Side-chain preferences of an antibody Fv against an L7Ae-family domain

The target is a ribosomal protein L7Ae/L30e/S12e/Gadd45 domain-containing protein from Verrucomicrobiota: MTEDPINKSPNKPDQSPVERLFPFALRARAVVVGESLLARLKKKLHFILITEDISEHRIEEICRQYSHLPILQCYSVESIESHFGFKNTKVLGFKKGSLAVSIHKELKKTAKRLNLERSQNNGKSAEI

The starting Fv is: VH: EVTLKESGPALVKPTQTLTLTCTFSGFEDDSDDDEVGWIRQPPGKALEWLANILLGNQKDYNPSLKNRLTISKDTSKNQVVLTMTNMDPVDTATYYCARFEGDGFDVWGQGTMVTVSS VL: DIQMTQSPSSLSASVGDRVTITCLASEDIINTLAWYQQKPGKAPKLLIYAADKLQSGVPSRFSGSGSGTDYTLTISSLQPEDFATYYCQQRLGSEVTFGGGTKVEIK

The site is largely helical and rich in basic residues, including Arg27, Arg29, Arg40, Lys44, Lys95 and Lys96. Leu21, Phe24 and Leu99 form one hydrophobic patch, beside Ser98, while Leu37 and Leu41 form another. Antibody residues carry HC or LC for heavy or light chain and are numbered sequentially along each chain; unprefixed residues belong to the target. All structures here are modeled, so every binding effect is a prediction rather than a measurement.

The HC Leu54Lys/Asp60Leu/Gly102Tyr plus LC Ser94Thr mutant has a lower estimated affinity than the start, which remains the working design. In the starting CDR-H2, HC Leu54 rests against Arg29 and HC Asp60 forms a salt bridge with it. The mutant has no reliable pose, but removing that acid and placing a lysine nearby plausibly makes the loop less hospitable to arginine.

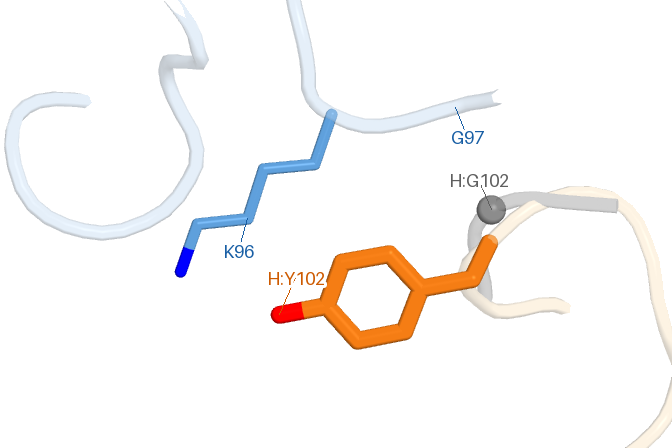
HC Gly102Tyr near Lys96 and Gly97, overlaid on the earlier pose, with the old side chain gray, the new one orange and target residues blue. Only one of the repeated predictions is pictured each time, with dashes for its possible hydrogen bonds; the text follows the consensus of the predictions, so the two can differ.

Carrying HC Asp103Thr, the modeled complex appears less stable, so the aspartate stays. This CDR-H3 residue hydrogen-bonds to both the backbone and side chain of Ser98. The mutant cannot be placed with confidence; neutral, branched threonine probably fails to reproduce the carboxylate's bonds.

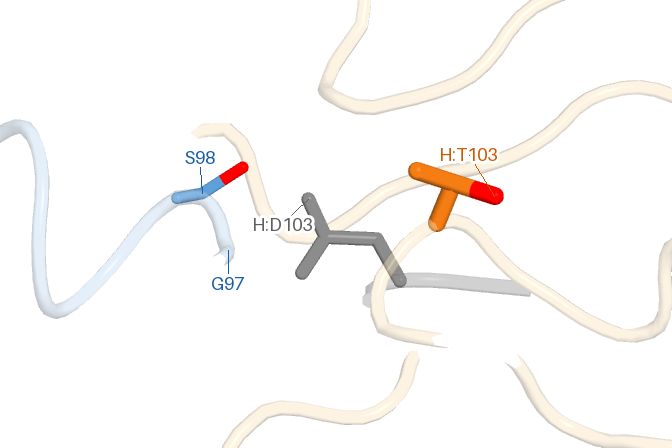
HC Asp103Thr beside Gly97 and Ser98, overlaid on the earlier pose.

LC Arg91Lys is predicted to boost binding and enters the working design. Either side chain at this CDR-L3 position only grazes Ala28, so local contacts do not explain the gain. Elsewhere, HC Asp33 now leans against Arg40.

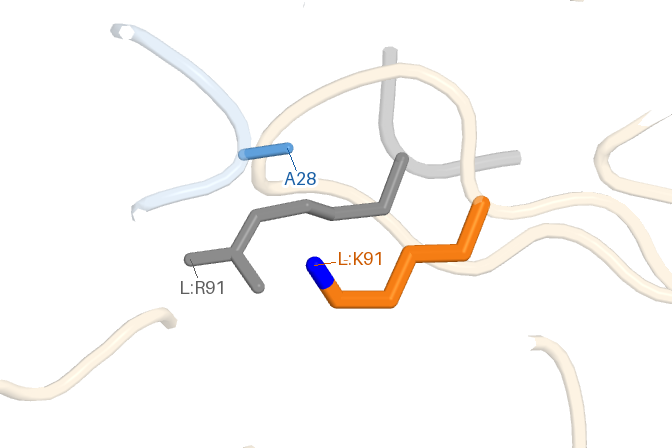
LC Arg91Lys beside Ala28.

With LC Ile30Leu/Asn31Arg/Tyr49Ala/Leu92Ala, estimated affinity is close to that of the working design, and the set is not kept. In CDR-L1, LC Leu30 covers the same Leu21, Phe24 and Leu99 patch, and LC Arg31 retains the backbone hydrogen bond to Ser98. Framework position LC 49 has no steady target contact either way. LC Ala92 gives up packing against Phe24, perhaps offset by new hydrogen bonds from LC Lys91 and LC Ser94 to the target backbone.

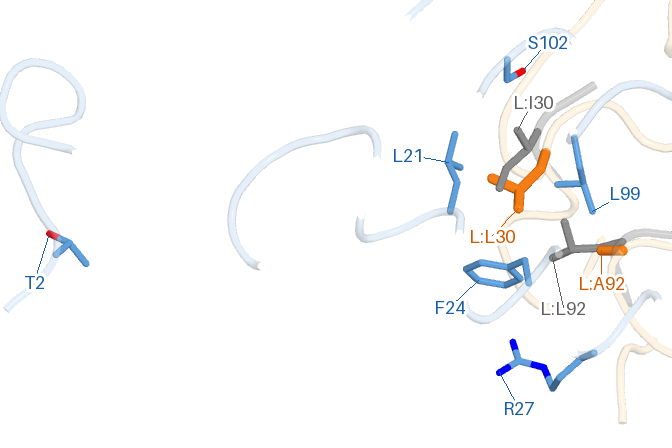
LC Ile30Leu/Leu92Ala with Leu21, Phe24, Arg27 and Leu99.

With HC Asp34Asn/Leu55Val, the modeled complex appears more stable, and both mutations carry forward. In CDR-H1, HC 34 trades a salt bridge with Lys44 for a hydrogen bond. In CDR-H2, valine contacts Leu37 and Leu41 as leucine does, and the HC Lys59 backbone gains a hydrogen bond to Arg29. The smaller side chain may let this loop settle better, though neither mutation is tested alone.

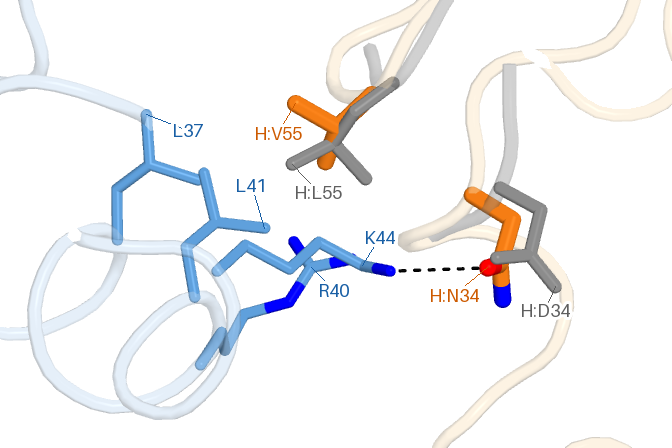
HC Asp34Asn/Leu55Val with Leu37, Arg40, Leu41 and Lys44.

HC Glu35Asp/Gly102Arg is expected to strengthen binding and joins the working design. Where glutamate hardly reaches Lys95, the shorter HC Asp35 forms a salt bridge, suggesting that geometry matters more than length. HC Arg102 lies against Lys96, which glycine only brushes. Together these seem to outweigh several losses, including the bridge from HC Glu101 to Lys44 and the HC Lys59 bond to Arg29.

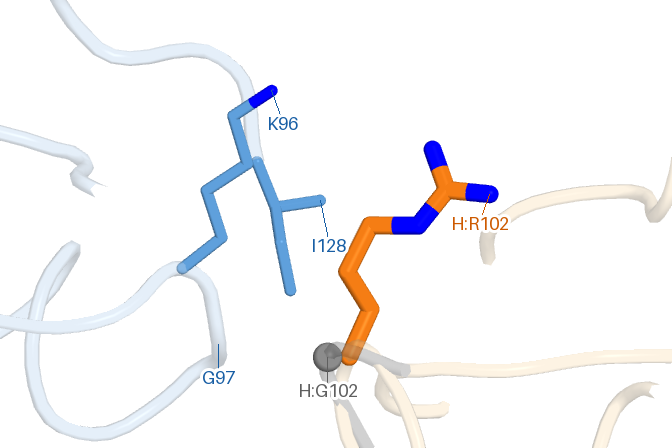
HC Gly102Arg with Lys96, Gly97 and Ile128.

The HC Asp33Phe mutant's estimated affinity is about level with the working design, which keeps aspartate. A salt bridge to Arg40 gives way to packing against the same arginine, and backbone hydrogen bonds appear from HC Phe33 to Lys44 and HC Asp32 to Arg40. It looks like an even trade.

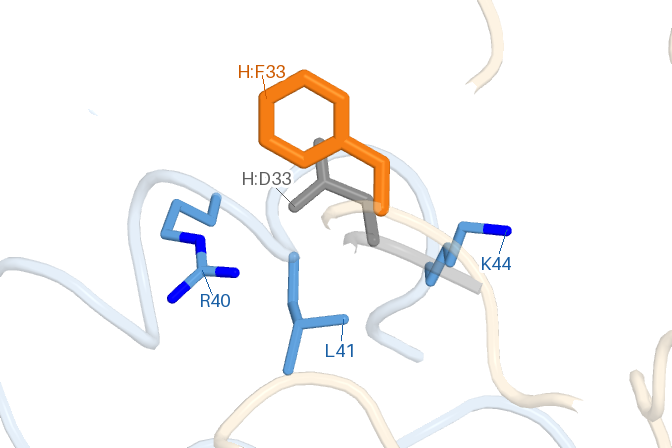
HC Asp33Phe with Arg40, Leu41 and Lys44.

Carrying HC Glu101Asp, the complex is computed to be about as stable as before, and the mutation is left out. By now the glutamate only skims Lys44, so shortening it out of contact probably sacrifices little.

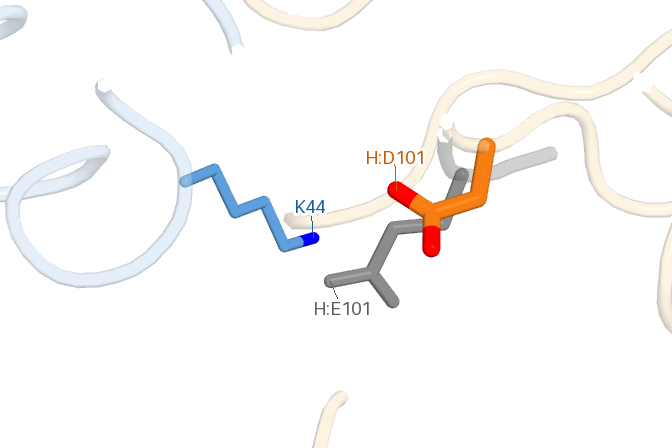
HC Glu101Asp near Lys44.

HC Asn34Glu/Leu54Ser plus LC Lys53Asn/Gly93Gln boosts predicted binding, and this mutant becomes the working design. HC Glu34 turns the hydrogen bond with Lys44 back into a salt bridge. LC Gln93 fills space that glycine leaves open, lying against Phe24 and Arg27 and hydrogen-bonding to the latter. Meanwhile, HC 54 loses contact with Arg29 and LC 53 with Ile128. The added contacts are plausible sources of the gain, but their contributions cannot be separated.

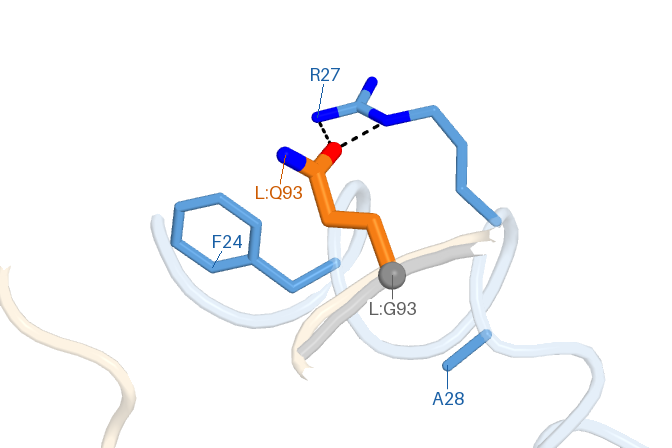
LC Gly93Gln with Phe24, Arg27 and Ala28.

For HC Asp32Trp plus LC Asn31His, estimated affinity is roughly unchanged, and neither is adopted. HC Asp32 has only a marginal contact with Arg40, and tryptophan finds no lasting partner. LC 31 bonds to Ser98 through its backbone, which histidine supplies too.

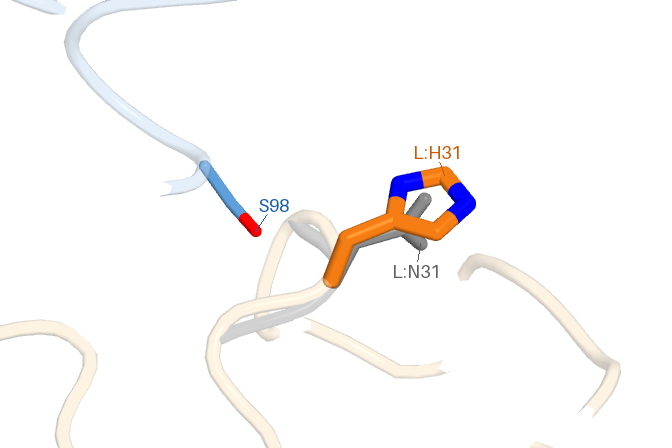
LC Asn31His beside Ser98, with the old binder overlaid on the new pose.

With HC Asp35Tyr plus LC Thr32Val/Ala50Val/Leu92Phe, the modeled complex appears far less stable, and the set is dropped. No dependable pose emerges, but tyrosine cannot keep the salt bridge to Lys95. The other mutations might disturb the fit of LC Thr32 on Leu99, LC Ala50 near Ser98 and LC Leu92 on Phe24.

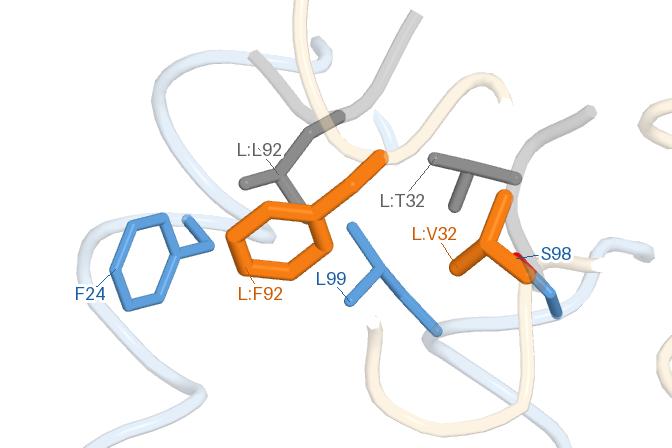
LC Thr32Val/Leu92Phe with Phe24, Ser98 and Leu99.

HC Asp35Asn/Arg102Pro/Asp103Asn plus LC Ile30Thr sharply reduces predicted binding and is discarded. It neutralizes the acids that engage Lys95 and Ser98, puts proline where arginine meets Lys96, and offers Phe24 and Leu99 a smaller, more polar partner. Any of these could hurt, and the mutant's placement is too uncertain to say which does.

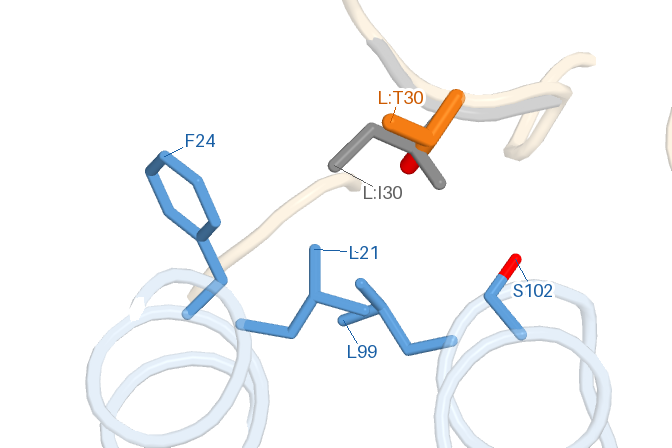
LC Ile30Thr with Leu21, Phe24, Leu99 and Ser102, overlaid on the earlier pose.

The HC Val55Leu plus LC Asn31Leu mutant has a lower estimated affinity, so the working design stands. HC Leu55 reaches Leu37 as well as Leu41, LC Leu31 keeps the backbone bond to Ser98, and CDR-H2 gains contacts with Arg29. The contacts do not account for the decline, a reminder that touching more of the target need not help.

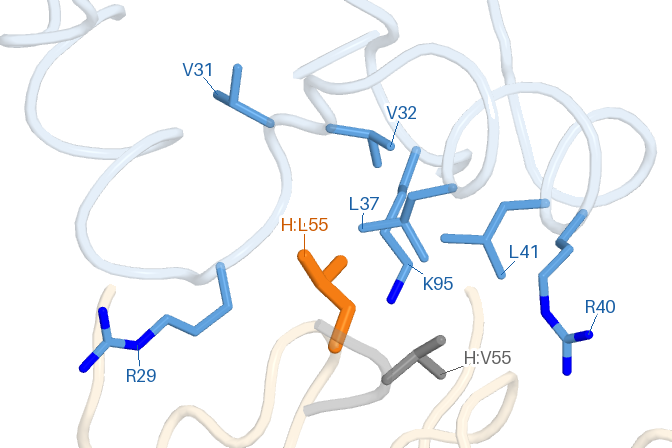
HC Val55Leu with Arg29, Leu37, Arg40, Leu41 and Lys95.

Carrying HC Val55Leu plus LC Gln93Gly, the modeled complex appears less stable, and neither reversion is kept. HC Leu55 retains Leu41 and adds Lys95. Glycine, however, forfeits the glutamine's hold on Phe24 and Arg27, and the neighboring LC Ser94 loses its backbone bond to Arg27. Those losses are a reasonable explanation, though the leucine may contribute.

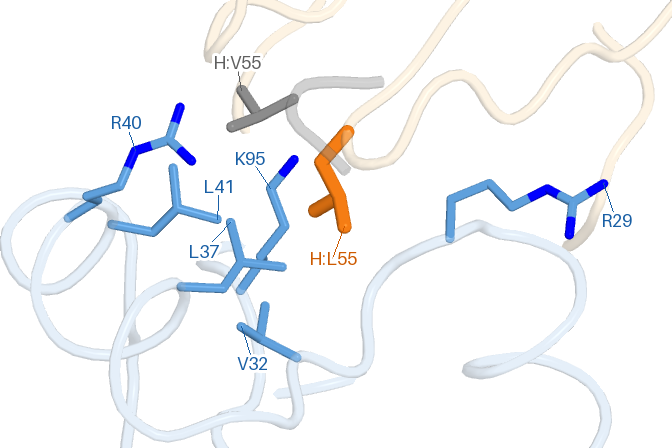
HC Val55Leu with Arg29, Val32, Leu37, Leu41 and Lys95.

HC Asp35Glu/Val55Leu/Gly56Glu/Arg102Gly is predicted to weaken binding greatly and is set aside. HC Glu56 gains a salt bridge to Arg40, and both it and HC Leu55 contact Leu37. Yet HC 35 loses its bridge to Lys95 and HC 102 its packing against Lys96. This fits the earlier gain from the opposite pair of mutations and suggests that these lysines matter more than the added contacts.

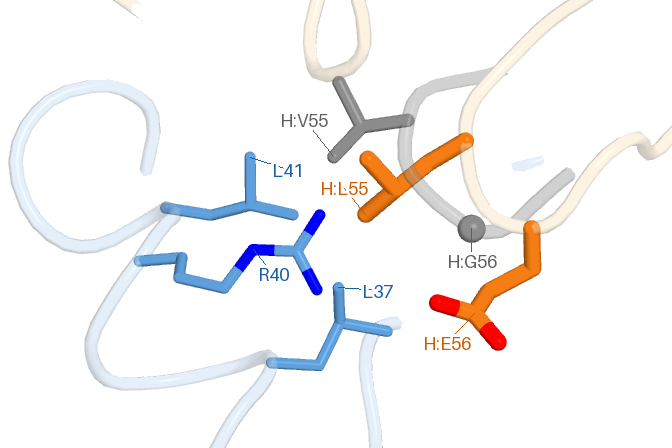
HC Val55Leu/Gly56Glu with Leu37, Arg40 and Leu41.

For LC Thr32Asp/Lys91Glu, estimated affinity falls far below that of the working design, which is retained. There, LC Thr32 sits against Leu99 and LC Lys91 hydrogen-bonds to the Ala28 backbone. The mutant yields no trustworthy pose, but aspartate would put charge against a hydrophobic patch, and glutamate cannot donate a hydrogen bond as lysine does.

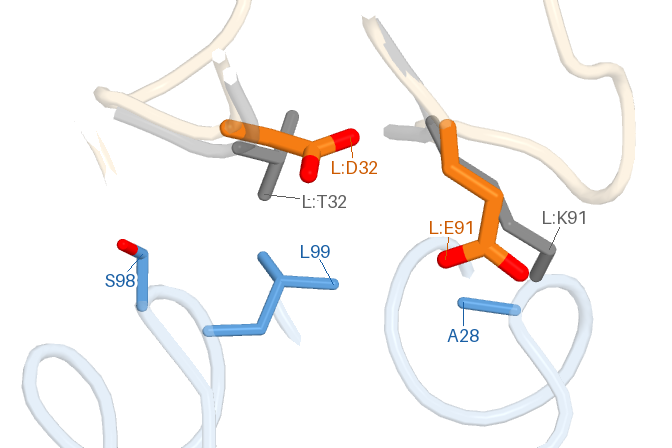
LC Thr32Asp/Lys91Glu with Ala28, Ser98 and Leu99, overlaid on the earlier pose.

The best design overall carries HC Asp34Glu/Glu35Asp/Leu54Ser/Leu55Val/Gly102Arg and LC Lys53Asn/Arg91Lys/Gly93Gln. It is predicted to bind far better than the start, with a confidently modeled interface. Its sequence is: VH: EVTLKESGPALVKPTQTLTLTCTFSGFEDDSDDEDVGWIRQPPGKALEWLANISVGNQKDYNPSLKNRLTISKDTSKNQVVLTMTNMDPVDTATYYCARFERDGFDVWGQGTMVTVSS VL: DIQMTQSPSSLSASVGDRVTITCLASEDIINTLAWYQQKPGKAPKLLIYAADNLQSGVPSRFSGSGSGTDYTLTISSLQPEDFATYYCQQKLQSEVTFGGGTKVEIK

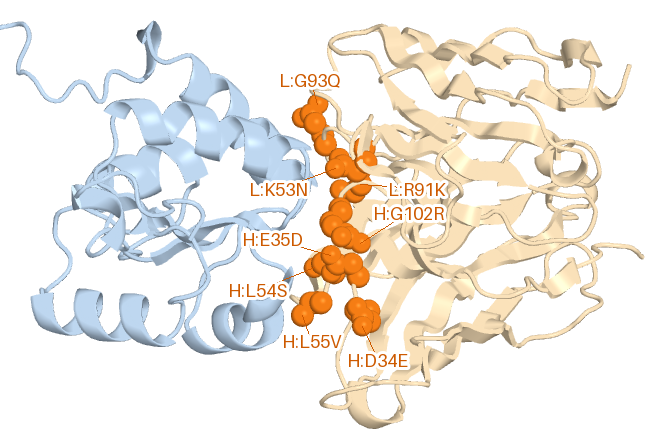
The whole final complex, with the target pale blue, the binder pale orange and side chains that differ from the start as orange spheres.

Against this target, the predictions favor well-placed heavy-chain acids: HC Asp35 for Lys95, HC Glu34 for Lys44, HC Asp60 for Arg29 and HC Asp103 for hydrogen bonds to Ser98. HC Asp29 and HC Asp33 also pair with Lys43 and Arg40, although phenylalanine does about as well at HC 33. The preferred combinations put a compact valine at HC 55 against Leu41 and a long arginine at HC 102 along Lys96.

On the light chain, they favor an aliphatic residue at LC 30 over Phe24 and Leu99, threonine at LC 32, lysine at LC 91 near the Ala28 backbone, and glutamine at LC 93 against Phe24 and Arg27. LC 31 interacts through its backbone and accepts several polar side chains. The predictions argue against removing the acids at HC 35, HC 60 or HC 103, lengthening HC 35 or HC 55, and adding acids at LC 32 and LC 91 despite the site's positive charge. Of those warnings, only the one for HC 103 rests on an isolated mutation.